# Shaping a minibinder for a Tepidibacter nuclease-family protein

An arginine on a strand stands out in an otherwise mostly helical site on the target, a PD-(D/E)XK nuclease superfamily protein from Tepidibacter. Its designed partner is an 89-residue minibinder. All structures and effects here come from a prediction model, and real binding may differ.

Target sequence: MEKLKNIYFSQSCIDTYDTCKLKFKKIYIDNINWSGDNKNFGSKFHLLAQRYYVGIDTNLDKTKEEYVFFENLKKFLRRDKNMYPEYTIRYKRGDLKLLAKIDLLKIEENKITIYDWKTNKSKLDRYQLENSYQTKIYLHNVTENFKVLPKNVTLIYYNPRFNEFLEVYYSDEKHLKYKLELKNKIIEIVNQKVFDEKLGKHCKFCQFNAICNEQWTNIDFLLDY

Starting binder: GEDVIDLISTFLANVENGEFDEEDILELLVYLLWEMAKGDDDDGSILKEFIKELLKRVDDKGEDKLVKKMSVIFSEDTVEKVVKILKSL

Structure prediction before any mutation:
């Protein structure tokens, strides 16, 4: 309960809670966290992007999978002084604590643009992205942190695999709505008392799979009883 | 719509449980008044009842804060429409 109120909630945190409350408890309450350098394409691409926008030139081997997509990124958005990669915003107002880890923030006199790099092998889905907690937290936290009008904040999702992007515009109405939705969600989570496992397709890739395989067998017997 | 009603219902439960402060209530009031101002005339009875209930939780100083918040967010035309709605309550 007290530990829950100290959490800064990110999209990853909230999505974990919605996916499996037991996994949420293990990671965010018990602090059993497996983090390591992930060698997958997404992690490599985000690192390349970060280096580029801080001004580091990477001589990337043209035979690497990420070369073409990194070249697409550079053509899509050339680096500039007003760009801040891997920008973190911790928002706090009372019990509402929200964490945004932004891939790239571009700050102009009358406009702030949030960029998020998607490396999925599927095209961008506007409905899914606009309704995601990532969209809500990013737009909210940037607007509040920089004290700008919502209409002057835009979020752009970019996927270099398809060289496609999606713009999500913001407004006073969205800002009020998102804040209320986020408050309601955070209160739901911080008042959660029982953190049961939820078996599903996500268990295949869960870091706690081995533990739940034993518990899954025992729990299935008890739940059926 | 139903999305708005679900949001309000959850919020009211949180207010009853003491999870929200006056600023939260004012922000919800601004949102509800915005929804009424942009909607047609026939969606109002449920929203009006929610607004009435929330206004009971706001003192005279809170009402001044509400007007101030609306003036920053809404156009003058919208503020006039919202004030008319408030007087009808």
């Amino acid at each position: 309960m007290e530990k829950l109120k100290n959490i800064y909630f990110s999209q990853s945190c909230i999505d974990t809670y919605d996916t499996c409350k037991l996994k949420f408890k293990k990671i965010y309450i018990d602090n059993i966290n497996w983090s390591g350098d992930n060698k997958n394409f997404g992690s490599k691409f985000h690192l390349l992007a970060q280096r580029y926008y801080v001004g580091i030139d990477t001589n990337l081997d043209k035979t690497k999978e990420e070369y073409v997509f990194f070249e697409n990124l550079k053509k899509f958005l050339r680096r500039d002084k007003n760009m801040y990669p891997e920008y973190t915003i911790r928002y706090k107002r009372g019990d509402l604590k929200l964490l945004a880890k932004i891939d790239l923030l571009k700050i102009e006199e009358n406009k702030i643009t949030i960029y998020d790099w998607k490396t999925n092998k599927s095209k961008l889905d506007r409905y899914q992205l606009e309704n995601s907690y990532q969209t809500k937290i990013y737009l909210h936290n940037v607007t509040e942190n920089f004290k700008v009008l919502p209409k002057n904040v835009t979020l752009i999702y970019y996927n270099p695999r398809f060289n496609e992007f999606l713009e999500v515009y913001y407004s006073d109405e969205k800002h009020l709505k998102y804040k209320l939705e986020l408050k309601n969600k955070i209160i739901e989570i911080v008042n959660q008392k029982v953190f049961d496992e939820k078996l599903g397709k996500h268990c295949k890739f869960c870091q706690f799979n081995a533990i739940c395989n034993e518990q899954w067998t025992n729990i299935d017997f008890l739940l059926d009883y | 719509g139903e999305d708005v009603i679900d949001l309000i219902s959850t919020f009211l439960a949180n207010v009853e449980n003491g999870e929200f402060d006056e600023e939260d209530i004012l922000e919800l009031l601004v949102y509800l008044l915005w929804e009424m101002a942009k909607g047609d005339d026939d969606d109002g009875s449920i929203l009006k009842e929610f607004i009435k209930e929330l206004l009971k939780r706001v003192d005279d100083k809170g009402e001044d804060k509400l007007v101030k918040k609306m003036s920053v967010i809404f156009s003058e035309d919208t503020v006039e429409k919202v004030v008319k709605i408030l007087k009808s309550l």

Each mutant is made from the current lead, the best design so far, and compared with it. Mutations are always in the binder.

## 1. Positions 24 and 27

Is D to N at position 24, with E to V at position 27, a predicted upgrade? Both acids sit in helix 2 of the starting design, which the model cannot place reliably on the target.

No, it is a predicted downgrade. The mutant has no reliable placement either, so contacts cannot explain the result.

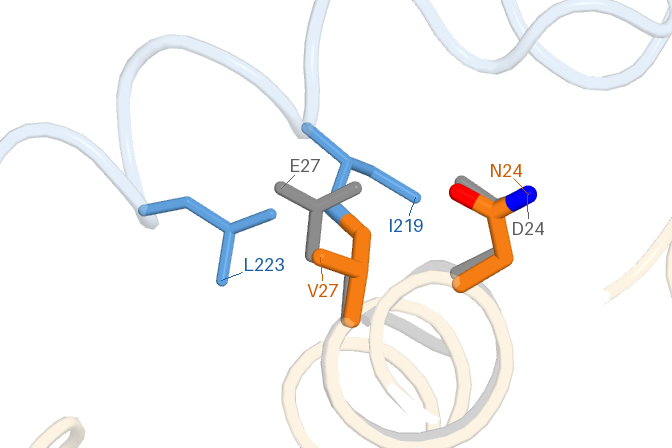
D to N at position 24 and E to V at position 27 near the target's I219 and L223, with the old binder laid onto the new pose, old side chains gray, new ones orange and target residues blue. Only one of the repeated predictions is pictured each time, with dashes for its possible hydrogen bonds; only those that persist from model to model count as bonds in the text.

## 2. Position 14

Does the mutant with N to T at position 14 retain less predicted affinity than the current lead? N14 lies in helix 1, with no dependable contacts.

Yes, it is predicted to retain less. Threonine suits helices poorly, but with docking still uncertain, the cause is unclear.

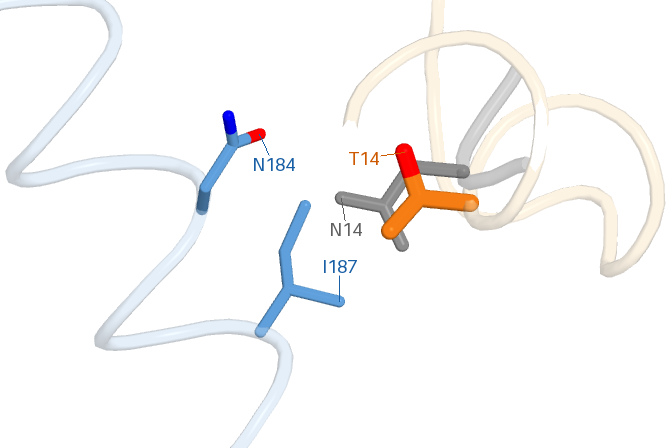
N to T at position 14, with the target's N184 and I187.

## 3. Positions 20 and 27

For predicted binding, is F to Y at position 20, with E to R at position 27, an upgrade or a downgrade? Neither F20, in a loop, nor E27 has known partners.

A downgrade in the model. The mutant adds a hydroxyl and reverses a charge, but yields no trustworthy pose to interpret. The starting design remains the current lead.

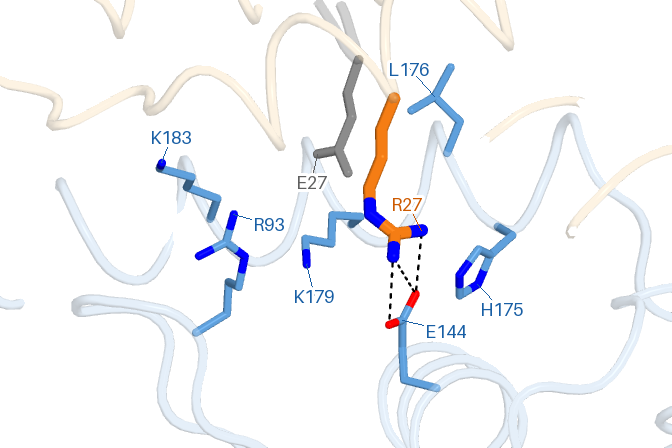
E to R at position 27, with the target's R93, E144, H175, L176, K179 and K183.

## 4. Position 22

Does E to D at position 22 leave predicted affinity intact? This helix 2 glutamate has no established contacts.

No, predicted affinity actually rises sharply, and this mutant becomes the current lead. The binder now docks convincingly, although D22 has no consistent partner on the target. The benefit may be indirect, perhaps through steadying the start of helix 2.

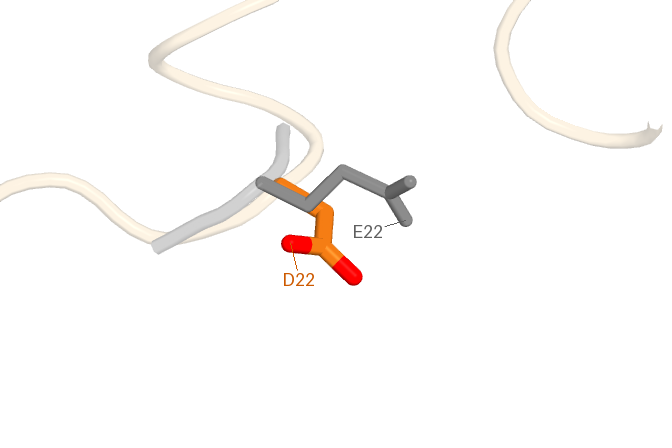
E to D at position 22, with no target residue near enough to be drawn.

## 5. Positions 3 and 23

Does D to E at position 3, with E to R at position 23, reduce predicted affinity? D3 in helix 1 makes no lasting contact, while E23 in helix 2 rests against the target's R93.

Yes, predicted affinity seems to decrease. E3 forms a salt bridge with the target's K177 but also nears its E181. R23 still touches the target's R93, bringing positive charge beside that arginine and K179. Elsewhere, the binder's F74 gains a contact while its E19 and I73 lose theirs with the target's N191 and D172. Repulsion plausibly outweighs the gains.

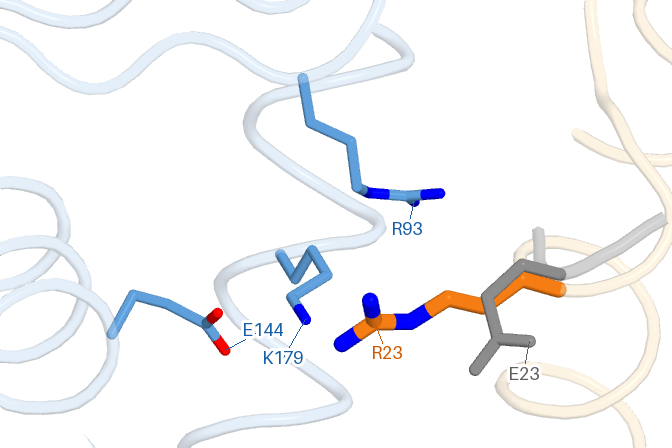
E to R at position 23, with the target's R93, E144 and K179.

## 6. Position 28

Is L to F at position 28 a predicted upgrade? L28 in helix 2 nestles against the target's L180.

No, it is a large predicted downgrade, and the binder's placement becomes uncertain. A rigid ring probably fits badly where the two leucines meet.

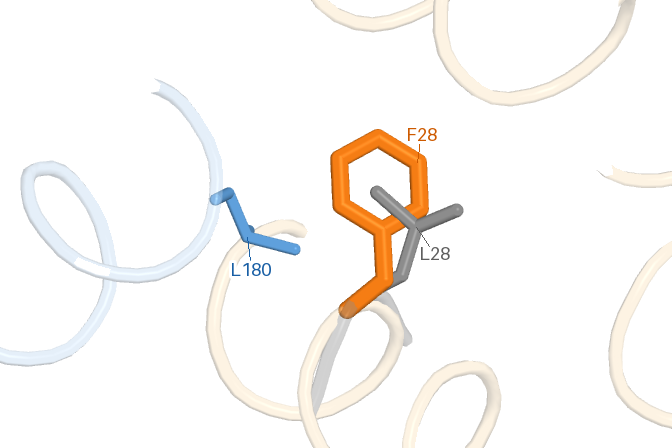
L to F at position 28, with the target's L180.

## 7. Positions 31 and 38

Does the mutant with Y to N at position 31 and K to R at position 38 retain less predicted affinity? In helix 2, Y31 covers the target's K177 and L180, and K38 forms a salt bridge with its E173.

Yes, it is predicted to retain far less, and no convincing pose survives. Arginine preserves the charge, so losing the tyrosine's broad surface is the likelier cause, though the pair cannot be separated.

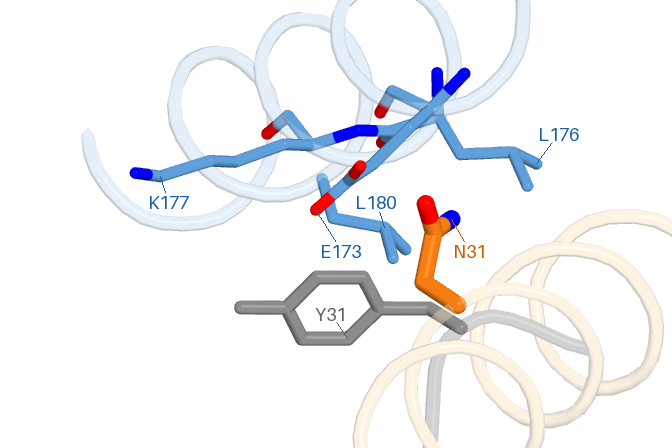
Y to N at position 31, with the mutant laid onto the earlier design's pose beside the target's E173, L176, K177 and L180.

## 8. Positions 21 and 38

For predicted binding, is D to Y at position 21, with K to V at position 38, an upgrade or a downgrade? The loop residue D21 forms a salt bridge with the target's R93, as K38 does with its E173.

A steep downgrade in the model, which can no longer settle on a pose. Neither replacement can form a salt bridge, so the binder probably loses anchors at both ends of helix 2.

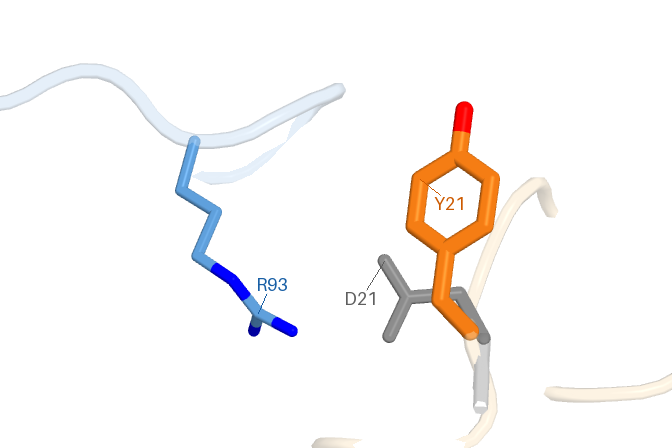
D to Y at position 21, with the mutant laid onto the earlier design's pose beside the target's R93.

## 9. Positions 11 and 27

Does F to S at position 11, with E to D at position 27, leave predicted affinity intact? F11 in helix 1 leans on the target's L180 and N184. E27 touches the target's L176 and pairs with its K179.

No, predicted affinity actually increases greatly, and both mutations enter the current lead. S11 hydrogen-bonds to the target's N184, and D27 forms salt bridges with its R93 and K179. The binder's L7 and F20 now reach the target's L180, and L7 also meets its K177, although the binder's E19 loses a backbone hydrogen bond to the target's K183. Smaller side chains may let the surfaces sit closer, but neither mutation can be credited alone.

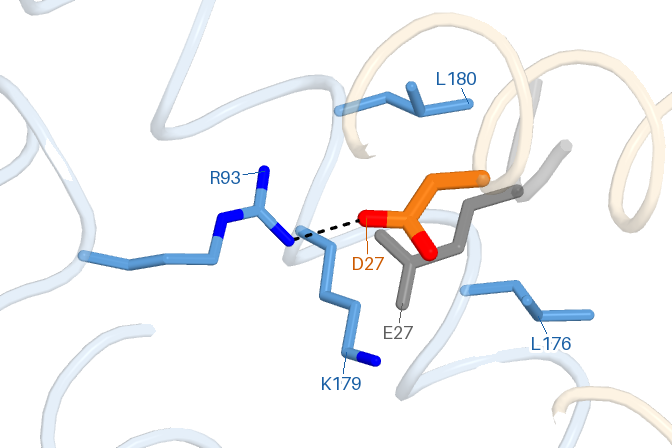
E to D at position 27, with the target's R93, L176, K179 and L180.

## 10. Positions 11 and 20

Does S to P at position 11, with F to L at position 20, reduce predicted affinity? S11 hydrogen-bonds to the target's N184, and F20 spreads over its L180, K183 and I187.

Yes, predicted affinity seems to plunge, and the docking becomes unreliable. Proline lacks the hydroxyl and may kink helix 1, while leucine offers less surface than the ring. Either could be responsible.

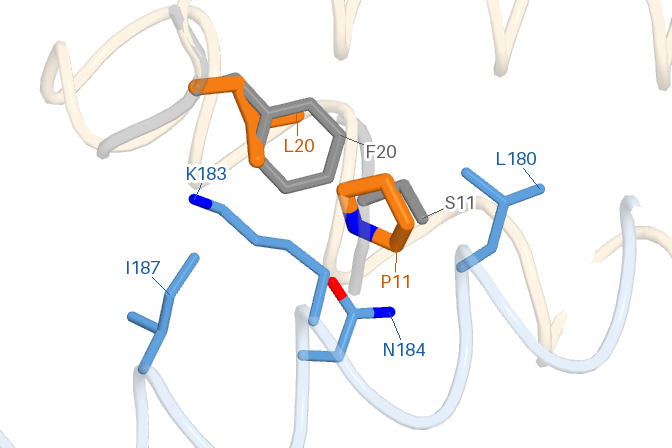
F to L at position 20 and S to P at position 11, with the target's L180, K183, N184 and I187.

## 11. Positions 34 and 72

Is W to I at position 34, with V to R at position 72, a predicted upgrade? W34 in helix 2 lies against the target's E173 and L176. V72 in helix 4 has no regular partner.

Yes, it is a predicted upgrade, and both mutations join the current lead. R72 forms a salt bridge with the target's D172. I34 still touches the target's E173, but both it and the binder's Y31 lose contact with the target's L176. The new charge pair may outweigh the lost packing, though neither mutation is tested alone.

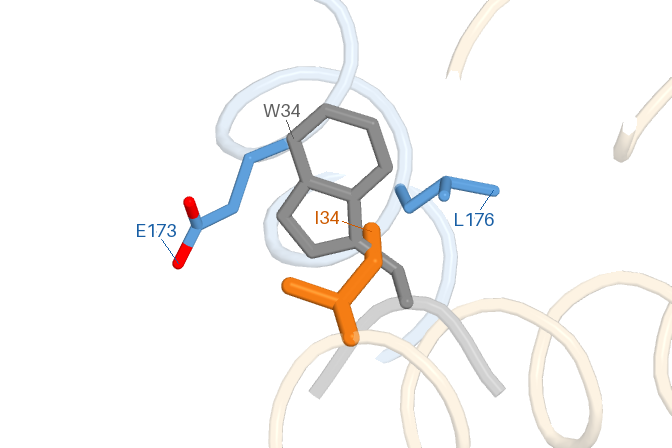
W to I at position 34, with the target's E173 and L176.

## 12. Positions 7 and 73

Does the mutant with L to F at position 7 and I to Y at position 73 retain less predicted affinity? L7 in helix 1 touches the target's K177, L180 and E181, and I73 in helix 4 touches its D172.

Yes, it is predicted to retain less. Y73 adds a hydrogen bond to the backbone of the target's D172, but F7 loses the target's K177. In helix 2, D27 and Y31 gain contacts while I34 parts from the target's E173. The bulkier rings may shift the fit, though these mixed changes give no clear explanation.

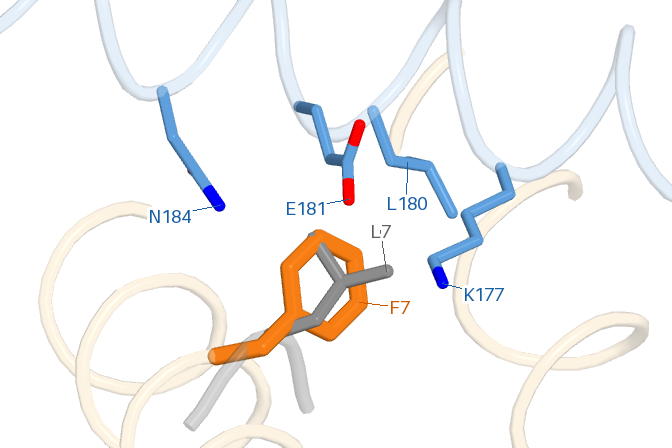
L to F at position 7, with the target's K177, L180, E181 and N184.

## 13. Position 11

For predicted binding, is S to R at position 11 an upgrade or a downgrade? The serine hydrogen-bonds to the target's N184.

A large downgrade in the model. R11 lies against the target's N184 without that bond. Despite new contacts from the binder's E19 and D27, its L7 loses the target's L180 and E181, and its T10 loses the target's N184. A large side chain here, like the original phenylalanine, probably holds helix 1 away.

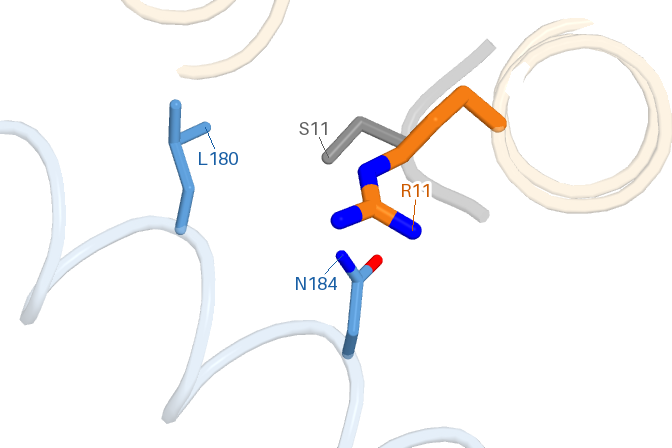
S to R at position 11, with the target's L180 and N184.

## 14. Positions 19 and 20

Does E to T at position 19, with F to E at position 20, leave predicted affinity intact? In the loop, E19 touches the target's I187 and hydrogen-bonds to its N191, while F20 covers its L180, K183, N184 and I187.

No, predicted affinity drops steeply. Both new residues only graze the target around K183 and I187. Threonine is probably too short to reach the target's N191, and glutamate is a poor substitute for a ring on a partly hydrophobic patch.

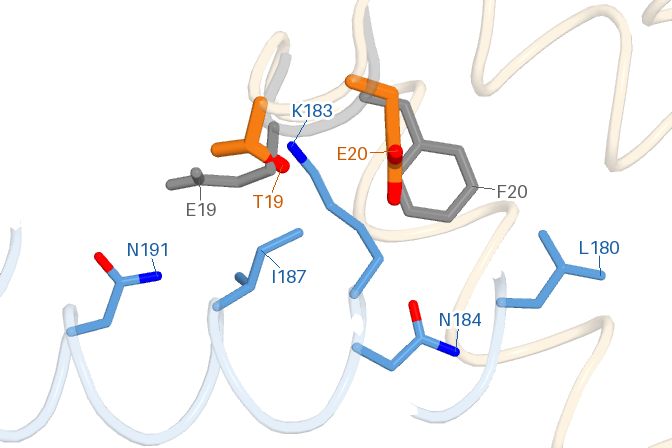
F to E at position 20 and E to T at position 19, with the target's L180, K183, N184, I187 and N191.

## 15. Positions 28 and 34

Does L to M at position 28, with I to T at position 34, reduce predicted affinity? L28 meets the target's L180, and I34 meets its E173.

Yes, predicted affinity seems to decrease. M28 keeps its partner, but T34 only brushes the target's E173. New contacts from the binder's E19 and Y31 do not make up the difference. Thinner packing at position 34 or a looser methionine fit could be the cause.

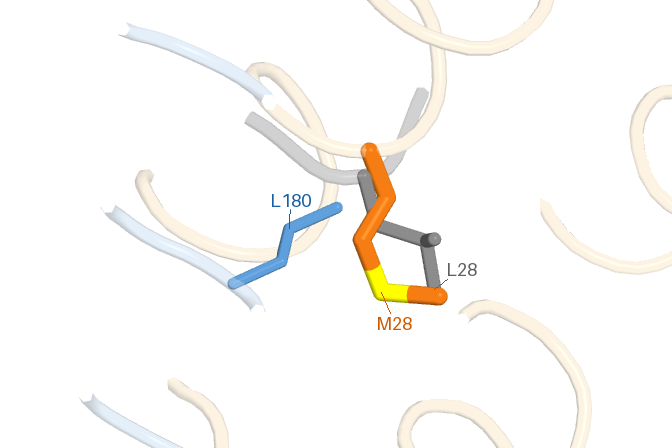
L to M at position 28, with the target's L180.

## What the target wants

The best design overall is mutant 11, carrying S11, D22, D27, I34 and R72. It is predicted to bind far better than the start, with a confidently modelled interface.

Final binder: GEDVIDLISTSLANVENGEFDDEDILDLLVYLLIEMAKGDDDDGSILKEFIKELLKRVDDKGEDKLVKKMSRIFSEDTVEKVVKILKSL

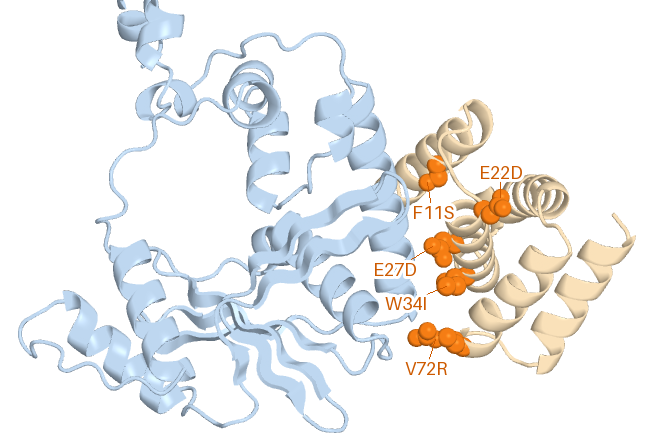
The whole final complex, with the target pale blue, the binder pale orange and side chains that differ from the start as orange spheres.

The predictions favor hydrophobic cover for the target's L180, supplied by the binder's L7, F20, L28 and Y31, with F20 extending to the target's I187. At binder position 11 they favor a small polar residue that hydrogen-bonds to the target's N184, as the binder's N14 also does. The binder's E19 supplies a long polar side chain that reaches the target's N191.

Around this core, the predictions favor complementary charge. Binder acids at positions 21, 23, 24 and 27 face the target's R93, K179 and K183, while the binder's K38 and R72 pair with the target's E173 and D172, flanked by the binder's I34 and I73. Aspartate at binder position 22 helps without a steady contact.

The clearest things to avoid in the binder, because they are tested singly, are arginine at position 11, phenylalanine at 28 and, less certainly, threonine at 14. Paired mutations also argue against replacing the rings at 20 and 31, removing salt bridges, or placing positive charge beside the target's R93.